Client: The target is an SDR family oxidoreductase from Enterobacteriaceae: MQQQTSPAKVWFITGAARGIGLSLARQLLARGDTVAATSRTLTSLRQVFGDDNARLLALEVDLVNEVSVQKAINSTIAAFGHIDCVVNNAGYGQQGTIEALTDSELRRNFDVNVFAPLHVLRHALPHMRTRRSGHIFNVASIVGFQGGYAGWGSYVASKFALAGLTETLAAELAELNIRATVVYPGPCAPGSCRRRRWSWPSAQSLIIPKLRPRWTSI

The starting design is a 69-residue minibinder: MSTLYVKTNGKEYEVIVEKDEDGNIEVTIYTEDEDEDLSVVISKDEDDSNTYLIIIYDGDEIIVILSVS

Predicted structure:
Amino acid sequence: MQQQTSPAKVWFITGAARGIGLSLARQLLARGDTVAATSRTLTSLRQVFGDDNARLLALEVDLVNEVSVQKAINSTIAAFGHIDCVVNNAGYGQQGTIEALTDSELRRNFDVNVFAPLHVLRHALPHMRTRRSGHIFNVASIVGFQGGYAGWGSYVASKFALAGLTETLAAELAELNIRATVVYPGPCAPGSCRRRRWSWPSAQSLIIPKLRPRWTSI
Amino acid sequence: MSTLYVKTNGKEYEVIVEKDEDGNIEVTIYTEDEDEDLSVVISKDEDDSNTYLIIIYDGDEIIVILSVS
Repeated sequence: MQQQTSPAKVWFITGAARGIGLSLARQLLARGDTVAATSRTLTSLRQVFGDDNARLLALEVDLVNEVSVQKAINSTIAAFGHIDCVVNNAGYGQQGTIEALTDSELRRNFDVNVFAPLHVLRHALPHMRTRRSGHIFNVASIVGFQGGYAGWGSYVASKFALAGLTETLAAELAELNIRATVVYPGPCAPGSCRRRRWSWPSAQSLIIPKLRPRWTSI
Repeated sequence: MSTLYVKTNGKEYEVIVEKDEDGNIEVTIYTEDEDEDLSVVISKDEDDSNTYLIIIYDGDEIIVILSVS
């Protein structure tokens, strides 16, 4: 592992007890960062992180309950002084054709994938604003290898909604040195991309190598 | 093949993620900025052998976090 030259950061990660949220949290801890890890149950966090890591804060959070989110953010600030990065990772894919989806299925998918991230942002941003520093990530999950997005309309719509809100937020935060990574499903819009290409095979180790691009043509 | 459009730090990327018939993941990034120090880490999810975490770096700074199944 190359020695980290940037200051260590404090991360607030939703859905960190399993899946890629857990994998991300472990990699951040391994490089010396500090993590506030959230899950619906404290037991699940204790099981995967253990009991004694001074750079990990395990938080039981109901993300659709804004008061629960506020308490989790306040606990993180109390423990670590600030939040540098927010990762909105918790979410799920609701299957169903547009014709078959019910209102309750769609609304629940949006409660978790759109409105819960907004709870996190509403309570974290005042602290980032005060510091004039921060970075917001909304994790994009790619489920469409099986022939595109048919049958995933609720999930896809929720990710476009969050992307649009996040892009507006990035514009609102530009003068505050607070960044947001915005991810849209689909191809690059015409005229918005310029060509410089890198390729990375999946066989990469857990060690973070610096790979040279195979080519940089346009 | 799945294509993602990414905006961060005033920069735009097209990220193409491909999974071949053997289960190998390849990430291709198109960008207009030639002075970037891009690298990618691809990790298997411990809980789901068909799920990958993809982290895109500019130098030692994380700029994109993706999940692929």

Consultant: All the structures and binding changes we discuss are computed predictions, not measurements.

Client: Round one is Y5T/V41T. In the binder's first strand, Y5 lies against target Y184 and C188; in the fourth, V41 grazes target Q27 and I208. Is predicted binding tighter or looser?

Consultant: Tighter, so this becomes the baseline for further replacements. T5 keeps a backbone bond to target Y184 and adds hydrogen bonds to the backbone of G186, P187 and C188, while T41 meets target K210. A small hydroxyl-bearing residue probably suits the G186 loop, though neither replacement is tested alone.

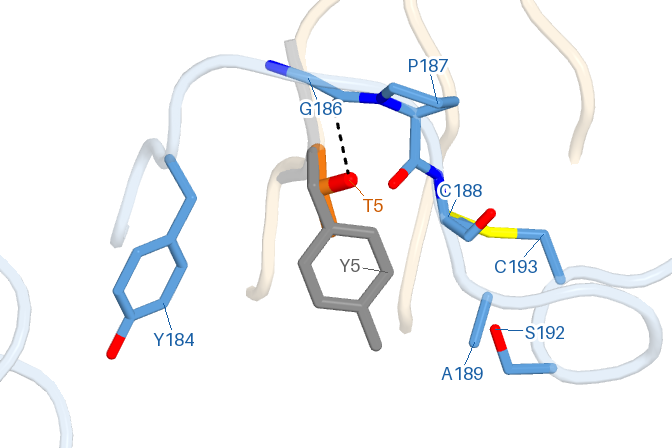
Y5T beside target Y184 and G186 to C188, with the old side chain gray, the new one orange and target residues blue. Throughout, dashed lines are the polar contacts of just the one model drawn; the text goes by what most predictions agree on, which may be fewer bonds.

Client: Next is I25V/D45V/S49P. I25, in strand three, pairs with the backbone of target A203. Loop residue D45 touches target G19, and S49 has no lasting contact. Does predicted binding go down?

Consultant: No, it goes up, and all three join the baseline. V25 pairs with target S202, V45 reaches target I20 as well as G19, and P49 stays free. Trading a charge for a nonpolar group beside I20 may help, but the credit cannot be divided.

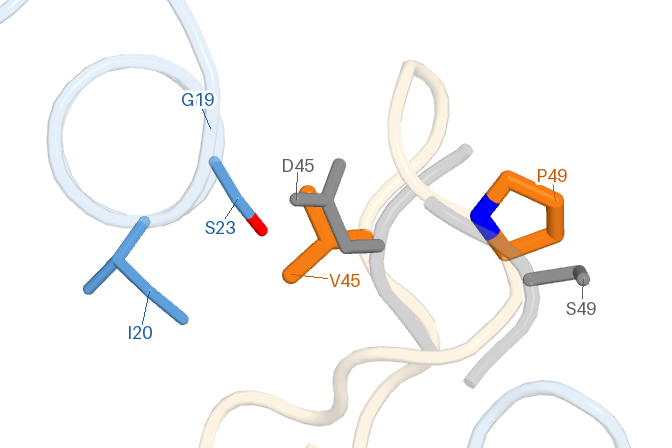
D45V and S49P, with target G19, I20 and S23.

Client: Is E26Y/E34W/V40Y beneficial? E26 touches target P201, E34 forms a salt bridge with target R196, and V40 rests on target W200 while pairing with L211.

Consultant: No, it is predicted to be detrimental, so the baseline stays. Y26 has no stable partner, W34 meets target P213, and Y40 meets target I208. Strand three loses backbone pairing with target W200 and S202, suggesting that the added rings disturb its alignment.

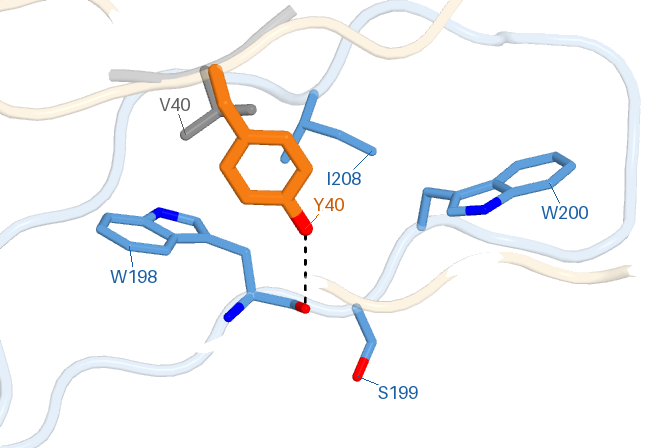
V40Y with target W198, W200 and I208.

Client: In G59D/L66M, the loop backbone at G59 bonds to target K210, and L66 in strand six touches target A140. Tighter or looser?

Consultant: Neither; predicted binding is about the same, and the baseline stands. D59 loses its contact, while M66 reaches target A140 and I142. A flexible nonpolar side chain seems acceptable there.

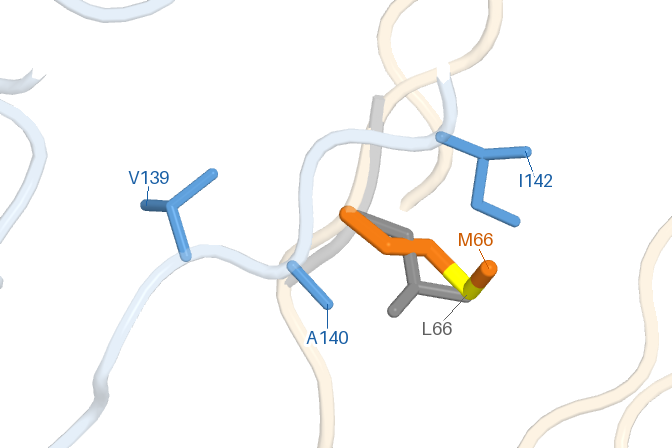
L66M with target V139, A140 and I142.

Client: Does binding fall with E12P/S39A? E12, in strand two, contacts target C188 and C193, and S39 contacts target K210.

Consultant: Yes, it is predicted to fall sharply. P12 disengages, A39 only brushes target W198, and nearby binder E14 loses its bonds to target C188 and R194. Proline lacks a backbone amide hydrogen and may distort the strand.

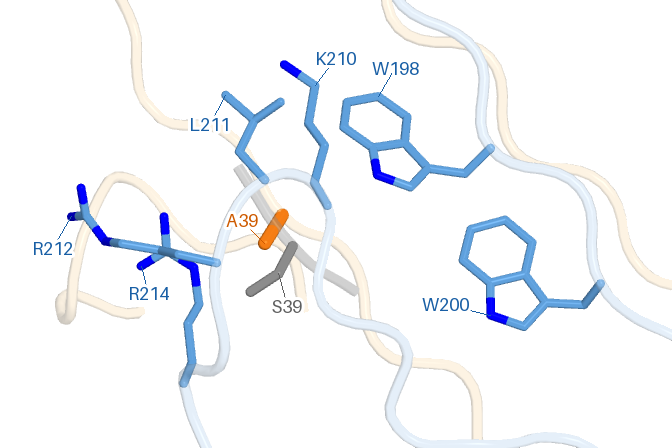
S39A with target W198, W200 and K210.

Client: I62M/L66R changes strand six, where I62 sits against target W11 and F137, and L66 against target A140. Does it help?

Consultant: No, the predicted harm is large. The binder cannot be placed reliably, so its new contacts are unknown. Since methionine appears tolerated at 66, burying arginine's charge is a plausible cause, although losing isoleucine's shape at 62 could also matter.

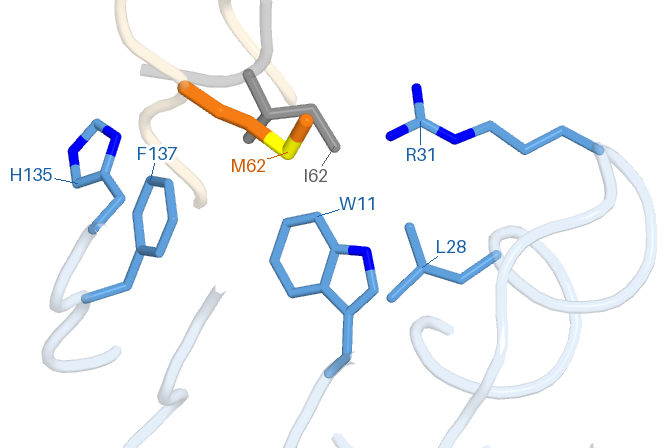
I62M laid onto the earlier design's pose, near target W11 and F137.

Client: What about L4Y/V25Y/V68Q? L4 touches target I142 and V183, V25 pairs with target S202, and V68 also touches I142. Stronger or weaker?

Consultant: Far weaker in the prediction, again with no dependable binding arrangement. The nonpolar patch around target I142 may reject a bulky tyrosine or a polar glutamine, and Y25 could contribute too.

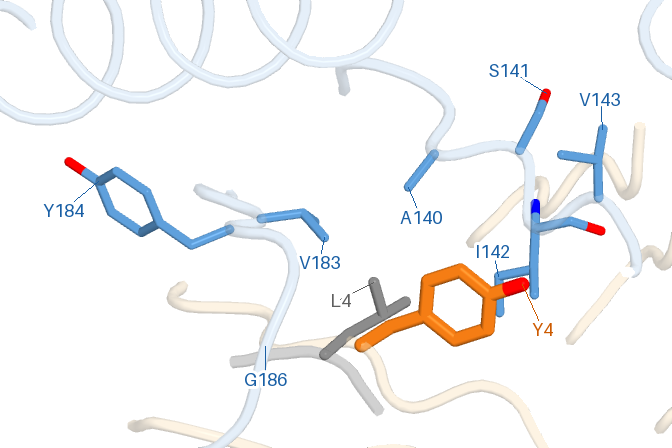
L4Y laid onto the earlier design's pose, near target I142, V183 and Y184.

Client: Does T5Y/E36Y/I42Y lower binding? T5 bonds to the target's G186 loop, E36 touches target W198, and I42 pairs with target I208.

Consultant: Yes, modelled binding drops greatly, and the binder shifts. Y5 keeps only the backbone bond to target Y184, Y36 meets target Q204, and Y42 lies against target I208 and L211. Losing the loop bonds fits a preference for threonine at 5, without isolating it.

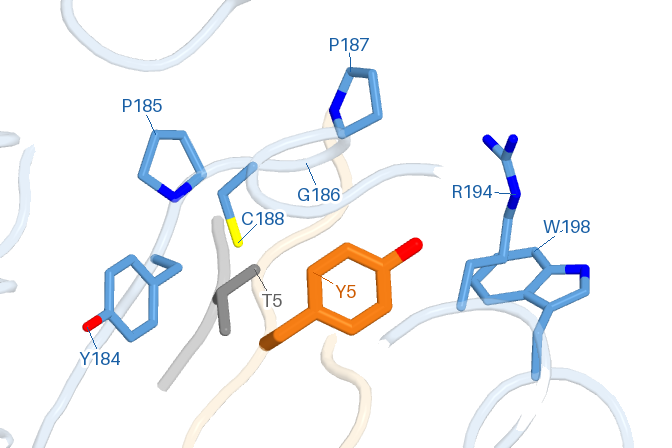
T5Y with target Y184, G186, P187 and C188.

Client: Is Y13D/E32Y an improvement? Y13, in strand two, grazes target C188 and C193, and loop residue E32 rests on C193.

Consultant: No, it is predicted to be much worse. Neither new residue holds a contact, the binder moves, and its T5 loses bonds to target G186 and P187. Y13 may support the binder's own sheet, a job that suits aspartate poorly.

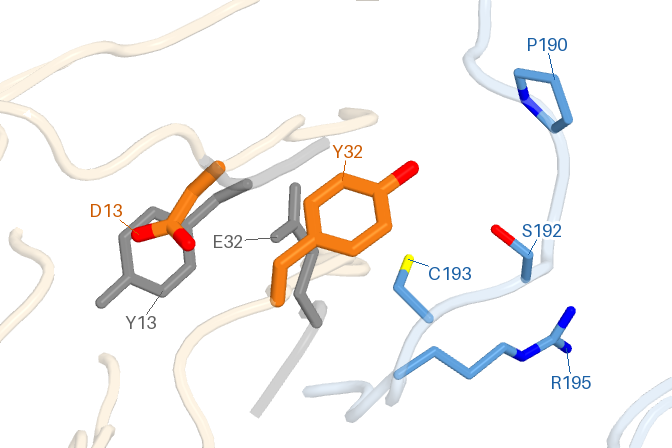
E32Y and Y13D, with target S192, C193 and R195.

Client: Take E14I/S43M/I63E. E14 bonds to target C188 and R194, S43 to target Q27, and the backbone of I63 to target T181. Tighter or looser?

Consultant: Much looser, as computed, with no placement reliable enough to read contacts from. Removing polar partners at 14 and 43 could be responsible, as could adding charge to the largely nonpolar sixth strand.

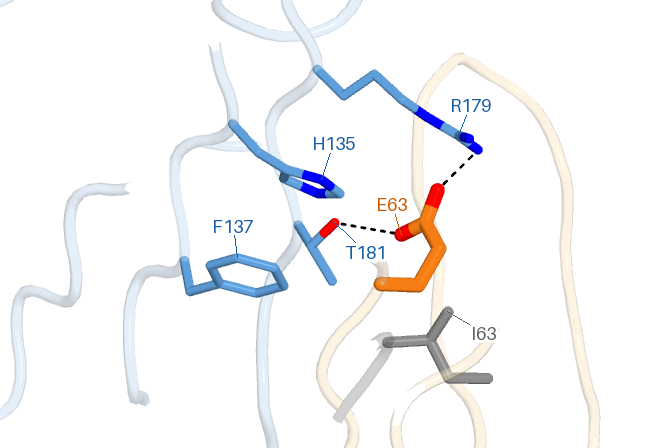
I63E with target F137, R179 and T181.

Client: Does binding decline with T5I/E34M/L53M? T5 holds the target's G186 loop, E34 pairs with the charge of target R196, and L53 in strand five touches target I20, S23 and L24.

Consultant: Yes, predicted binding declines, and the pose changes. I5 retains only the bond to target Y184. M34 loses the salt bridge but meets target R194 and W215, while M53 keeps the same partners. Isoleucine branches like threonine but lacks its hydroxyl, which again suggests that group matters.

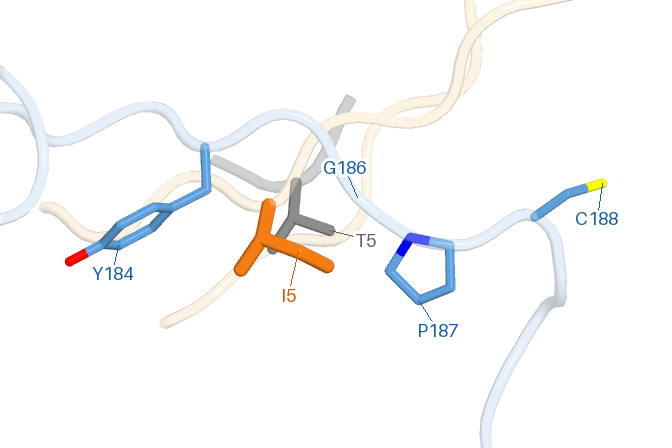
T5I with target Y184 and G186 to C188.

Client: Is D33E/L53A favorable? Loop residue D33 hardly reaches target R196, while L53 covers the target helix at I20, S23 and L24.

Consultant: No, it is unfavorable in the prediction. E33 remains marginal, and A53 keeps only target I20. Alanine is probably too short to cover that helix face.

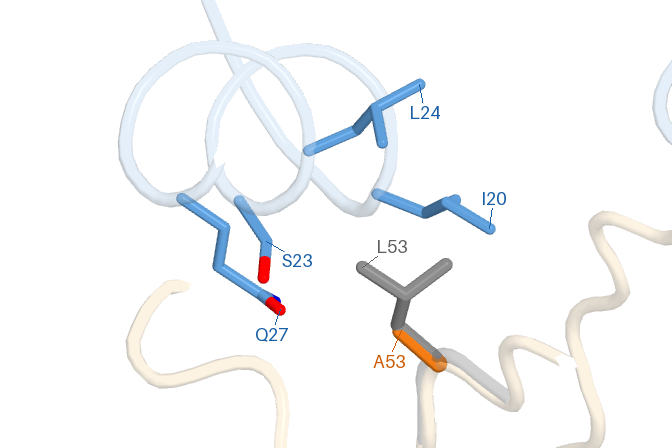
L53A with target I20, S23 and L24.

Client: With S2Q/Y13Q, S2 starts against target I142, and Y13 skims target C188 and C193. Is the hold firmer or weaker?

Consultant: It is expected to be weaker. Both glutamines keep the same contacts, so these do not explain it. Elsewhere, binder K7 and T8 lose packing against target E167 and T181, respectively. A structural role for Y13 remains possible.

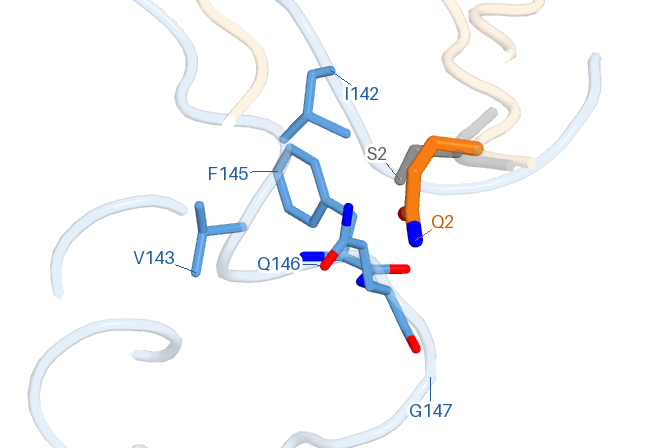
S2Q with target I142, V143 and F145.

Client: Does V27M/T31R reduce binding? In strand three, V27 pairs with target W200, while T31 bonds to the target backbone at C193, R195 and R196 and also to W198.

Consultant: Yes, computed binding drops, and the binder shifts. M27 loses contact, and R31 merely brushes target R196 and W198. Compact, beta-branched residues favor strands and may keep these backbones aligned.

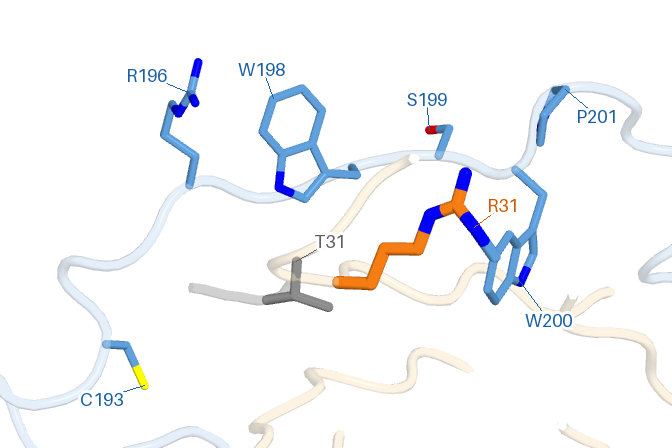
T31R with target C193, R196 and W198.

Client: Is there any benefit in I16E/D37W? I16, in strand two, just reaches target R194, and loop residue D37 has no regular partner.

Consultant: No, it is predicted to be inconsequential, and neither is kept. E16 gains a salt bridge to target R194, while W37 stays unengaged. The ion pair may only repay the cost of displacing water.

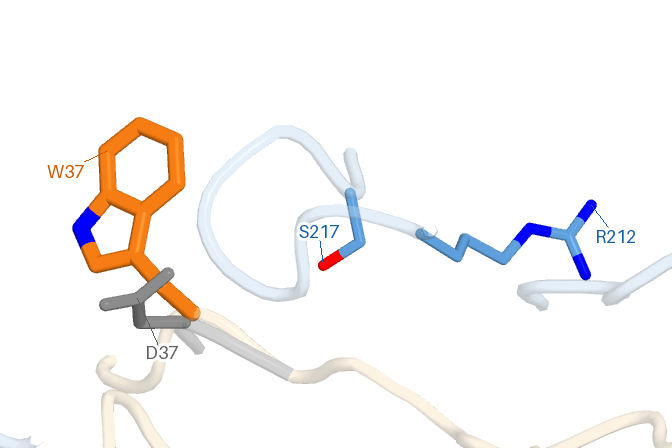
D37W with target R212 and S217.

Client: For L4V/S67G, L4 touches target I142 and V183, while S67 touches target I20 and bonds to A140, S141 and I142. Tighter or looser?

Consultant: Neither; modelled binding is about level, leaving the baseline unchanged. V4 keeps its partners and adds target Y184, and G67 preserves backbone pairing with target A140 and I142. That pairing seems more important than the serine side chain.

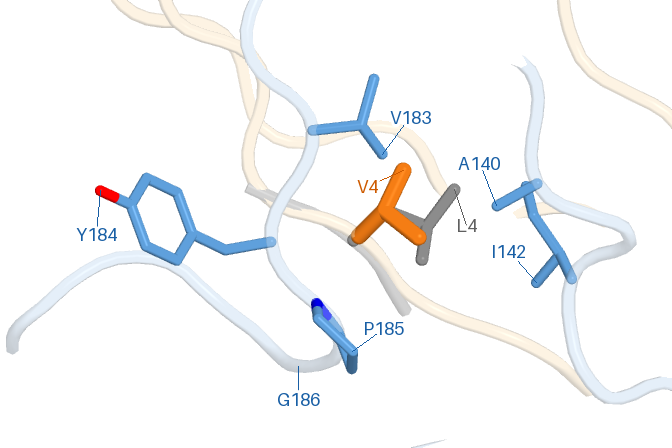
L4V with target I142, V183 and Y184.

Client: Does binding go down with I29T/I65V? I29 pairs with target W198 and leans on W200. I65 sits among target L24, V87, F137 and V139 and pairs with A140.

Consultant: Yes, it is predicted to go down. T29 pairs with target R196 instead, and binder V27 with target W198, so the strand pairing slips. V65 keeps only target F137 and V139, probably underfilling the pocket. Either change could account for the loss.

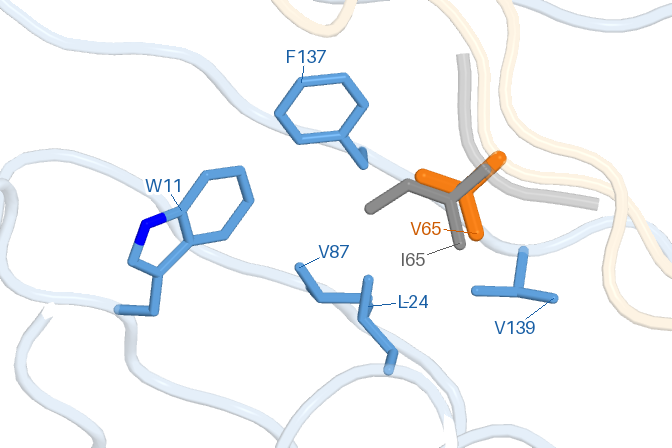
I65V with target L24, V87, F137 and V139.

Client: Which design is best overall?

Consultant: The one from round two, carrying Y5T/I25V/V41T/D45V/S49P. It is predicted to bind far better than the start, with a confidently modelled interface: MSTLTVKTNGKEYEVIVEKDEDGNVEVTIYTEDEDEDLSVTISKVEDDPNTYLIIIYDGDEIIVILSVS

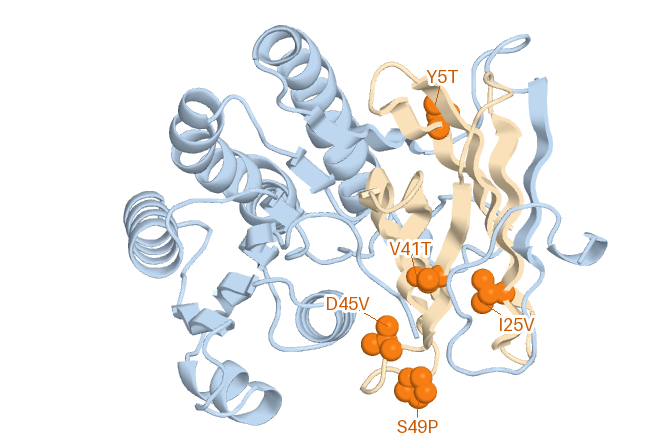
The final complex, with the target pale blue, the binder pale orange and side chains that differ from the start as orange spheres.

Client: What does this target want from a binder?

Consultant: The predictions favor strands that pair with its backbone: binder strand one along target V182 to G186, strand three along C193 to S202, strand four along L206 to L211, and strand six along A140 to G144.

They also favor well-fitted nonpolar side chains, with binder L4 and V68 at target I142, V45 and L53 near target I20, and I62 and I65 around target F137. Valine at 4 and methionine at 66 appear acceptable. The preferred polar contacts include binder T5 at the target's G186 loop, T31 at target W198, and E14 and E34 opposite target R194 and R196.

Because the replacements come in groups, these individual preferences are inferences. Within that limit, the predictions argue against large rings at compact strand positions, new charges in strand six, proline in strand two, replacing Y13, and shortening L53 or I65.